Mutating a minibinder against acyl carrier protein

The target is acyl carrier protein from Photorhabdus luminescens.

Target sequence: MNQLEIVARESLVASLTISITAQAISLQENMSDAYGLTSLNKVLFITSLCNKMKIDLSRFTEDDLENMRTLGNVIDILSAHAAT

Starting binder sequence: SSYEEAIEEVEEMIELVEKNPEAIEPAVLFLKYLNKRLMRRFGKTKKLKRIQEELDGLKDKSPEEAHKIVKKILKEVKALLEELNKEEEEESQ

Modelled complex:
């Protein structure tokens, strides 16, 4: 498990209102449907994750947030931005 | 319902922005995201298009100007959501 995935799992858990471990998070589940992630908490989750990973939040658009439906999506999108 | 949750989220963001200048950046992203979802549901109304244009123009503003504009938009979006919530309740009767 790479550093981005570890931090992303931990950051998501910290942004949820339910009790769940980082290991129990599925990369394939819709975060809103499965874990109750709200629009605000999604933005705060991505902000926290970007801060920890030293990724500039300003590089992300509302379209990027729309495409971040699963944790796997988040990891893929952040990886693509980090590579550029 | 969904409007009530969104209103509470906007209220929380207003508080964050008032207390923390660093909250401006996530607030802008949140507002763009919320405004996009509103435009999908209600179309590109004059108000929603103006809000989008103001948000897109923030990169050309000083930090102090951006802070004032973001607070104004947050309050405006809150009022819009309150109006929509009231209309939904009346339609449900």
């Amino acid at each position: 498990m790479n550093q981005l995935e570890i931090v992303a799992r931990e950051s998501l858990v910290a942004s949820l209102t339910i009790s769940i471990t980082a290991q129990a998070i599925s990369l394939q589940e819709n975060m809103s449907d499965a874990y109750g992630l709200t629009s605000l908490n999604k933005v705060l989750f991505i902000t926290s994750l970007c801060n920890k990973m030293k990724i500039d939040l300003s590089r992300f658009t509302e379209d990027d947030l729309e495409n971040m439906r699963t944790l796997g999506n988040v990891i893929d999108i952040l990886s693509a931005h980090a590579a550029t | 319902s969904s409007y009530e949750e969104a209103i509470e989220e906007v209220e929380e963001m207003i508080e964050l922005v008032e207390k923390n200048p660093e909250a401006i950046e996530p607030a802008v992203l949140f507002l763009k995201y919320l405004n996009k979802r509103l435009m999908r549901r209600f179309g590109k109304t004059k108000k929603l298009k103006r809000i989008q244009e103001e948000l897109d123009g923030l990169k050309d503003k000083s930090p102090e100007e951006a802070h004032k504009i973001v607070k104004k938009i947050l309050k405006e979006v809150k009022a819009l959501l309150e109006e929509l919530n009231k209309e939904e309740e009346e339609e449900s009767q």

All structures and binding outcomes here are computed predictions, not laboratory measurements.

Trial 1. Problem: With the starting binder as the reference, meaning the best design so far, what follows from L to V at position 29, in helix 2? Solution: The mutation is strongly disfavored by the calculation. L29 rests against the target's L57, T61 and L65, whereas V29 meets target V43 and L57. The shorter side chain probably fills this largely nonpolar patch less well. Nearby, binder E25 loses its hydrogen bond to the backbone of target S58, and binder P26 trades target L57 for L44.

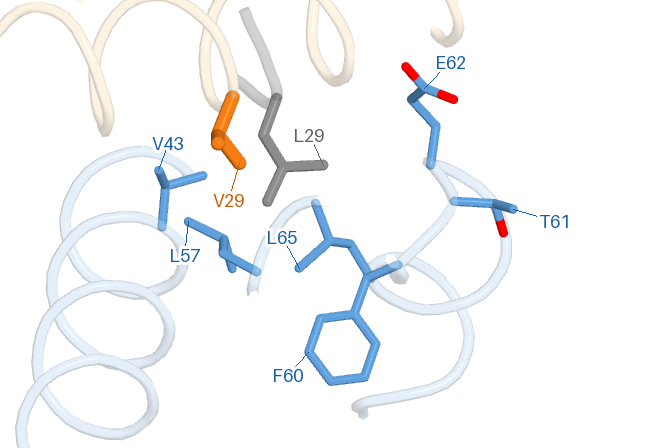
L to V at position 29, with the old side chain gray, the new one orange, and target V43, L57, F60, T61, E62 and L65 blue. Only one of the repeated predictions is pictured each time, with dashes for its possible hydrogen bonds; some don't hold up in repeat predictions, and the text doesn't count them.

Trial 2. Problem: How does Q to A at position 52, in helix 3, compare with the reference? Solution: The calculation is essentially indifferent, and the reference stays. Q52 only grazes target E62 and A52 has no lasting contact, so trimming this side chain appears to remove little of value.

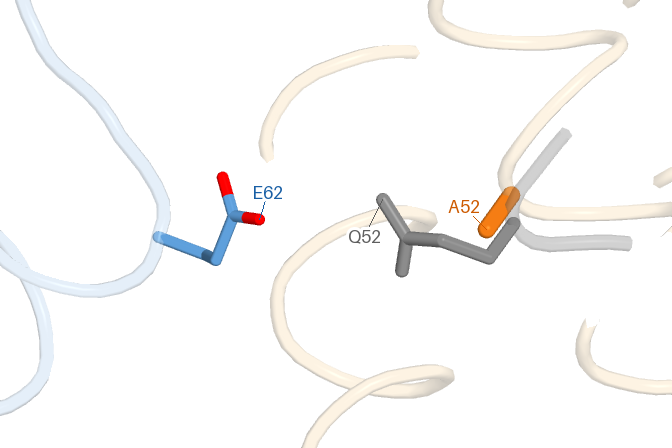
Q to A at position 52, shown with target E62.

Trial 3. Problem: What is the effect of R to K at position 37, in helix 2? Solution: This mutation is favored by the calculation, and the variant becomes the reference. R37 merely brushes target S39, while K37 forms a hydrogen bond to it. Both side chains are positive, so the likely advantage is geometric, with lysine placing its donor group where the serine can use it.

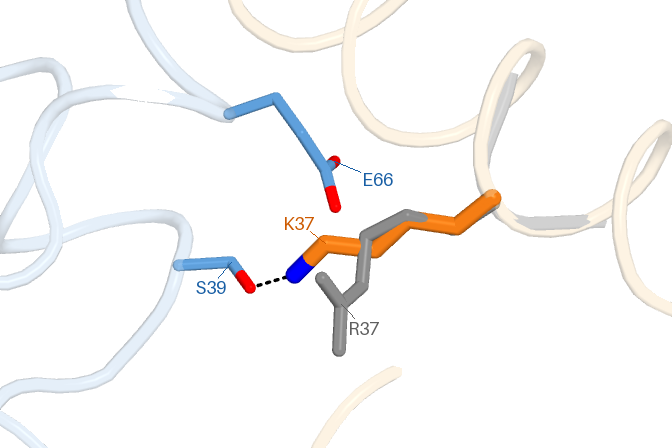
R to K at position 37, shown with target S39 and E66.

Trial 4. Problem: What happens when helix 1 takes E to Y at position 12 and L to I at position 16, while helix 2 takes P to F at position 26 and R to I at position 40? Solution: The calculation heavily disfavors the combination. Y12 still meets target L40, but I16 lets go of target L44. F26 lies against target L40, V43 and L44, leaving the T47 and L57 that proline covers. I40 touches target E66 but cannot replace arginine's salt bridge to it. Any of these changes could contribute.

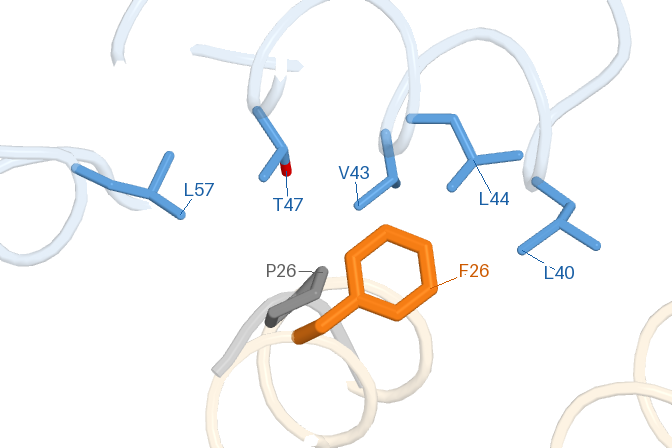
P to F at position 26, shown with target L40, V43, L44, T47 and L57.

Trial 5. Problem: How does the binder fare with E to D at position 9 and E to Q at position 12 in helix 1, plus A to P at position 79 and L to A at position 81 in helix 4? Solution: It is strongly disfavored. E9 hydrogen bonds to target T38 and the backbone of S39 and L40; of these bonds, the shorter D9 keeps only that to L40. Q12 preserves the contact with target L40. Positions 79 and 81 lie off the interface, but proline can disrupt a helix and alanine offers less bulk than leucine, so damage to the fold is also plausible.

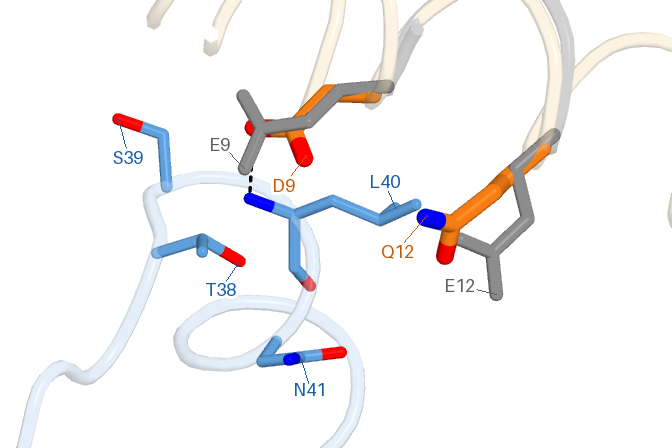
E to D at position 9 and E to Q at position 12, shown with target T38, S39, L40 and N41.

Trial 6. Problem: What comes of D to N at position 60, in helix 3? Solution: The mutation is neither favored nor disfavored to any real degree, and it is not kept. Neither side chain holds a contact with the target, which may be why removing the charge matters so little.

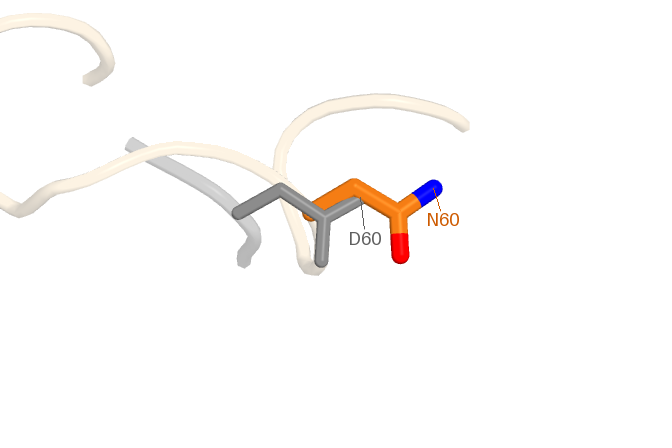
D to N at position 60, with no target residue near enough to draw.

Trial 7. Problem: Suppose helix 2 receives E to Q at position 25, L to D at position 29, Y to D at position 33 and K to Q at position 36. What results? Solution: The set is sharply disfavored by the calculation. The variant cannot be placed reliably, so its contacts are unknown. In the reference, L29 and Y33 cover target L65, and K36 forms a salt bridge with target D63. Putting carboxylates on a nonpolar patch while removing a positive charge beside acidic residues probably suits this surface poorly.

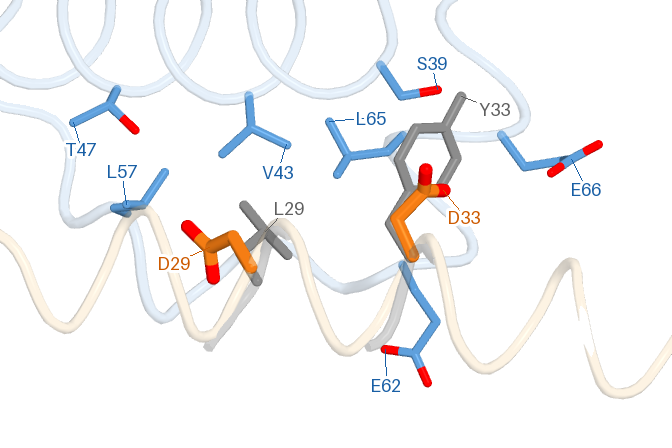
Y to D at position 33 and L to D at position 29, overlaid on the reference pose with target S39, V43, T47, L57, E62, L65 and E66.

Trial 8. Problem: What is the outcome of E to A at position 9, E to M at position 25, P to V at position 26 and K to R at position 36? Solution: The calculation disfavors them by a wide margin. A9 still touches target L40 but makes none of glutamate's hydrogen bonds. M25 lies against target L57 and S58, while V26 gives up proline's hold on target T47 and L57 and only skims V43, L44 and T47. Binder L16 also loses target L44. R36 forms salt bridges with target E62 and D63, which apparently cannot offset the losses.

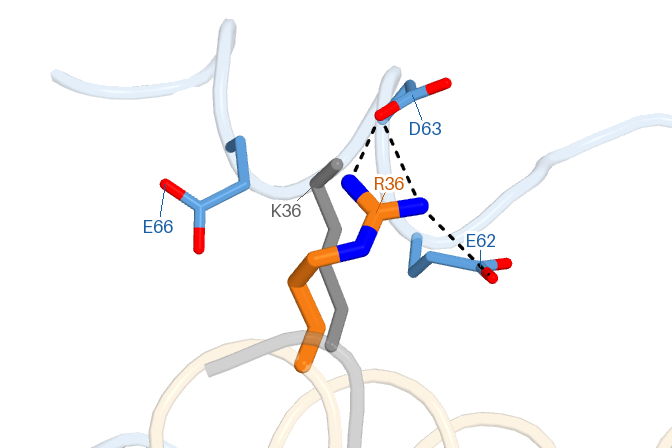
K to R at position 36, shown with target E62, D63 and E66.

Trial 9. Problem: How does L to G at position 16, in helix 1, fare? Solution: This lone mutation is strongly disfavored. L16 makes a hydrophobic contact with target L44, and glycine has no side chain to supply it. Glycine also tends to loosen helices, so the cost may reflect both lost packing and a less stable helix 1.

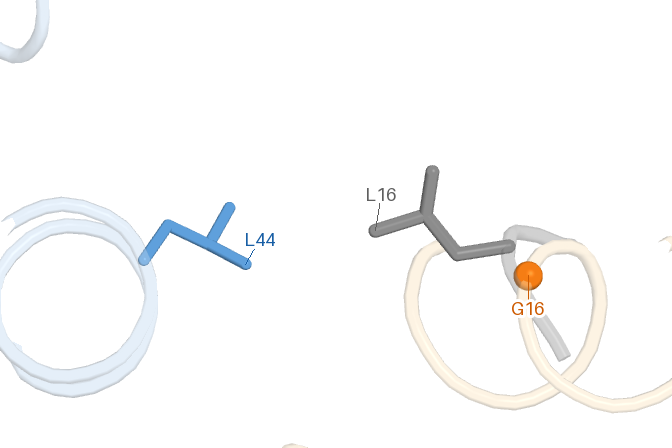
L to G at position 16, shown with target L44.

Trial 10. Problem: What follows from E to G at position 5 in helix 1, with L to K at position 29, K to H at position 36 and K to H at position 37? Solution: The variant is heavily disfavored by the calculation. No dependable model of the complex emerges. E5 has only a glancing contact with target T38 in the reference, so the other mutations are likelier causes. K29 would bring a charge among the target's leucines, and mostly neutral histidines may fail to reproduce the lysines' bonds to target D63 and S39.

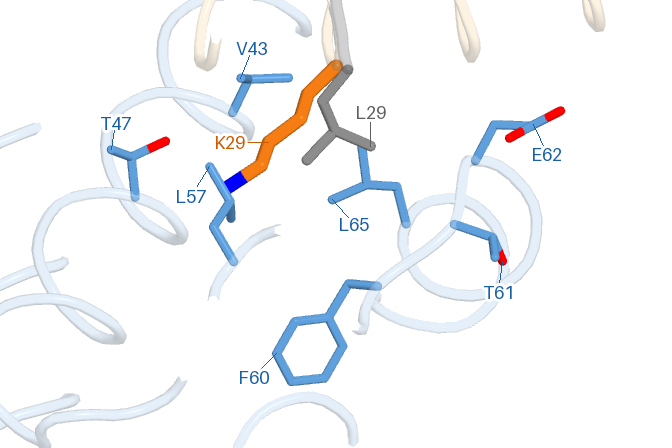
L to K at position 29, overlaid on the reference pose with target V43, T47, L57, F60, T61, E62 and L65.

Trial 11. Problem: What does K to N at position 36 do by itself? Solution: The calculation strongly disfavors it. K36 reaches along target E62, D63 and E66 and forms a salt bridge with D63, whereas the short, neutral N36 meets only E62. Binder L16 loses target L44, and binder E25 loses its bond to target S58. A new salt bridge from binder K37 to target E66 does not compensate, suggesting that this acidic patch needs a long, positive side chain at position 36 itself.

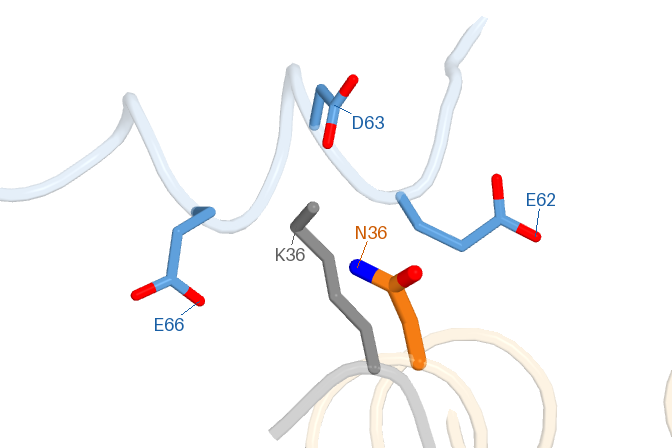
K to N at position 36, shown with target E62, D63 and E66.

Trial 12. Problem: How do E to I at position 9, L to M at position 29, K to L at position 36 and K to R at position 37 perform together? Solution: They are disfavored by a large margin. The variant's placement is uncertain, leaving only the old contacts to reason from. The I9 side chain cannot hydrogen bond to target T38, L36 cannot pair with the charge of target D63, and R37 undoes trial 3. In such company, methionine's fit against target L57 and L65 cannot be judged.

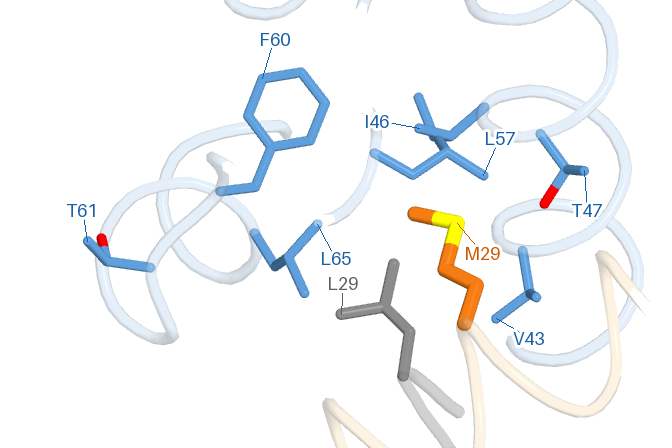
L to M at position 29, shown with target V43, I46, T47, L57, F60, T61 and L65.

Trial 13. Problem: What happens with E to Q at position 12, M to R at position 13, L to Y at position 29 and K to R at position 37? Solution: The calculation sharply disfavors this group. It finds no trustworthy arrangement on the target. M13, in helix 1, sits at the edge of target L40 and L44, where arginine would put a charge beside nonpolar groups. Tyrosine may be too bulky for the space L29 occupies, and the lysine that bonds to target S39 is gone. These possible costs cannot be separated.

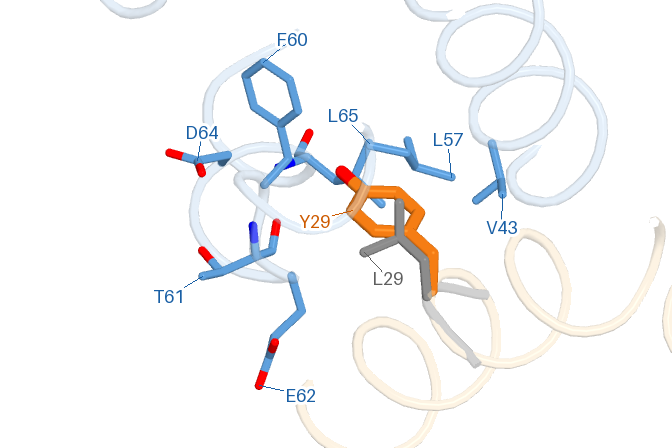
L to Y at position 29, overlaid on the reference pose with target V43, L57, F60, T61, E62, D64 and L65.

Trial 14. Problem: What comes of E to Q at position 12, A to M at position 23 in helix 2, K to R at position 44 in a loop, and E to Q at position 54 in helix 3? Solution: The combination is favored by the calculation and becomes the reference, with K37 retained. Q12 lies against target L40 as glutamate does, M23 gains a faint contact with target L44, and binder positions 44 and 54 remain off the interface. These small differences do not clearly explain the gain, and no single mutation can take the credit.

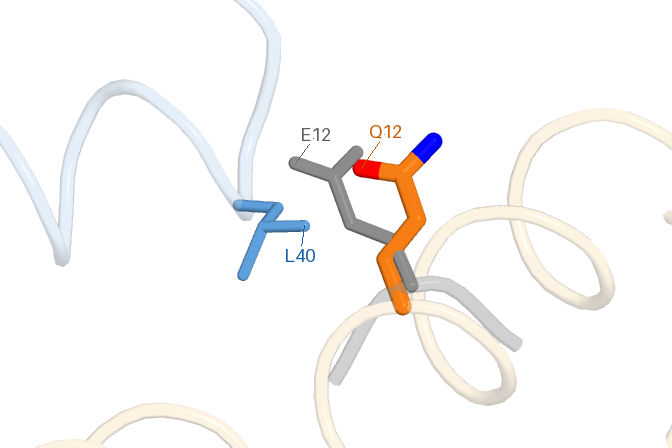
E to Q at position 12, shown with target L40.

Trial 15. Problem: How does the reference respond to E to S at position 5, L to F at position 29, K to S at position 32 and Y to Q at position 33? Solution: The result is strongly disfavored. S5 drops a marginal contact with target T38. F29 keeps leucine's partners and adds target F60, and S32 gains a hydrogen bond to target E62. However, Y33 spans target S39, K42, L65 and E66 and hydrogen bonds to K42, while Q33 retains only L65. Losing the ring is a plausible cause, though binder P26 also parts from target L57.

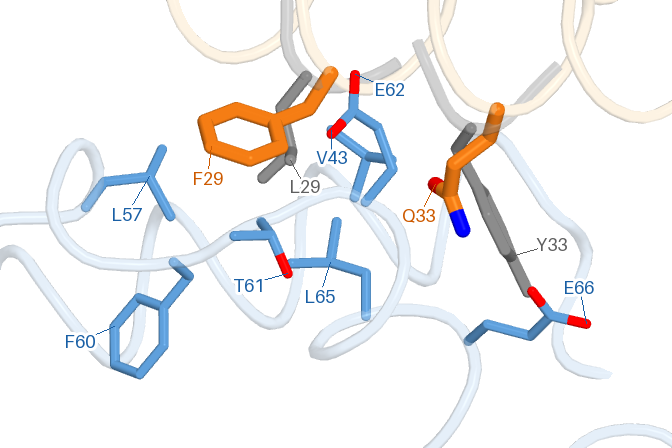
L to F at position 29 and Y to Q at position 33, shown with target V43, L57, F60, T61, E62, L65 and E66.

Trial 16. Problem: What is the effect of E to H at position 9, L to M at position 16, Y to Q at position 33 and Q to S at position 52? Solution: The calculation heavily disfavors the set. M16 keeps target L44, and S52 sheds only a light touch on target E62. H9 rests against target T38 and L40 without glutamate's hydrogen bonds, Q33 again reaches only target L65, and binder L29 loses target L57. Positions 9 and 33 are the likeliest sources of the cost, although neither is isolated.

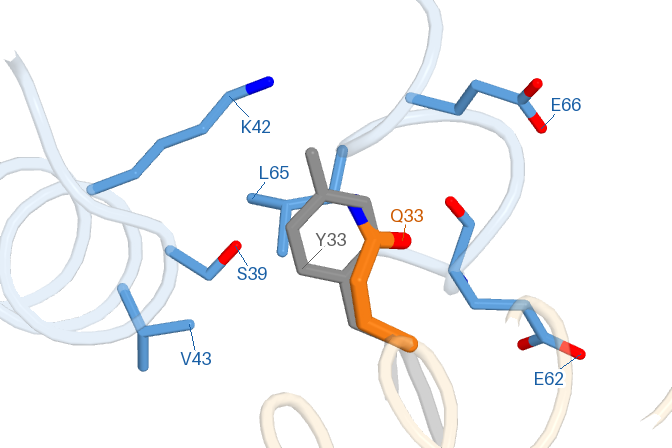
Y to Q at position 33, shown with target S39, K42, V43, E62, L65 and E66.

Trial 17. Problem: How does K to A at position 86, in helix 4, compare? Solution: The calculation has no clear preference, so the reference stands. Neither lysine nor alanine engages the target, and both suit a helix, which is consistent with the lack of change.

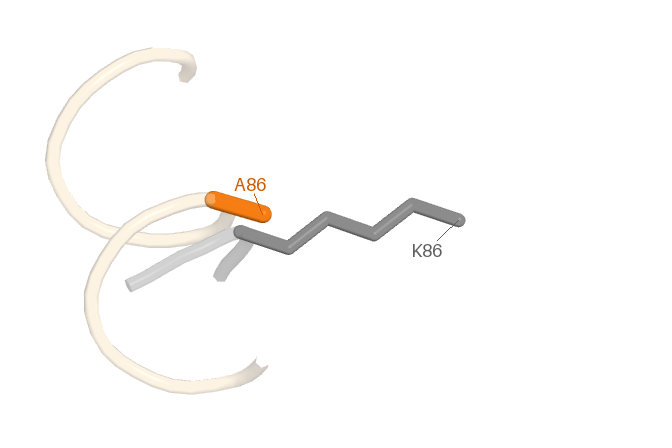
K to A at position 86, with no target residue near enough to draw.

The best design overall is the reference from trial 14, which the calculation favors over the start. It carries K37 together with Q12, M23, R44 and Q54, and its interface is predicted with confidence.

Final binder sequence: SSYEEAIEEVEQMIELVEKNPEMIEPAVLFLKYLNKKLMRRFGRTKKLKRIQEQLDGLKDKSPEEAHKIVKKILKEVKALLEELNKEEEEESQ

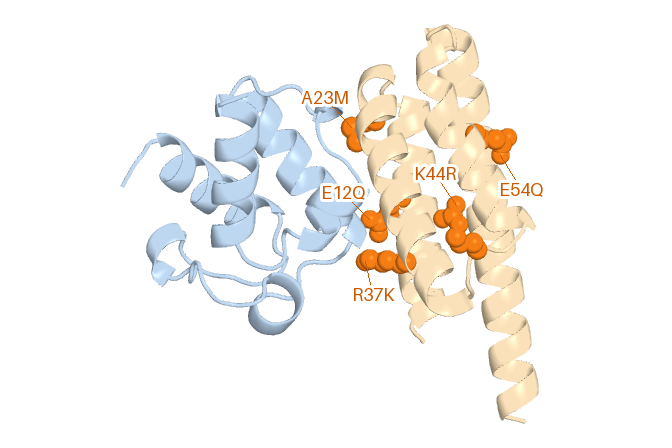
The final complex, with the target pale blue, the binder pale orange and the side chains that differ from the start as orange spheres.

The predictions favor a binder that covers the target's nonpolar residues with well-fitted side chains. That means leucine at position 29 against target L57, T61 and L65, and leucine at position 16 against target L44, both supported by single mutations. Binder M13, P26 and F30 extend this coverage over target L40, V43, T47 and L57, though none is tested alone.

Around that core, the predictions favor lysine at position 36 for target D63 and E66, and lysine over arginine at position 37 for target S39. The modelled contacts and combined mutations also point, less directly, to glutamate at position 9 for target T38 and the adjoining backbone, tyrosine at position 33 for target K42 and L65, and arginine at position 40 for target E66.

For predicted binding, the clearest things to avoid are shrinking the leucines at positions 16 and 29 and putting a short, neutral residue at position 36. Charges aimed at the nonpolar patches and replacements for binder E9 or Y33 appear only in strongly disfavored variants, while the single mutations at binder positions 52, 60 and 86 make little difference.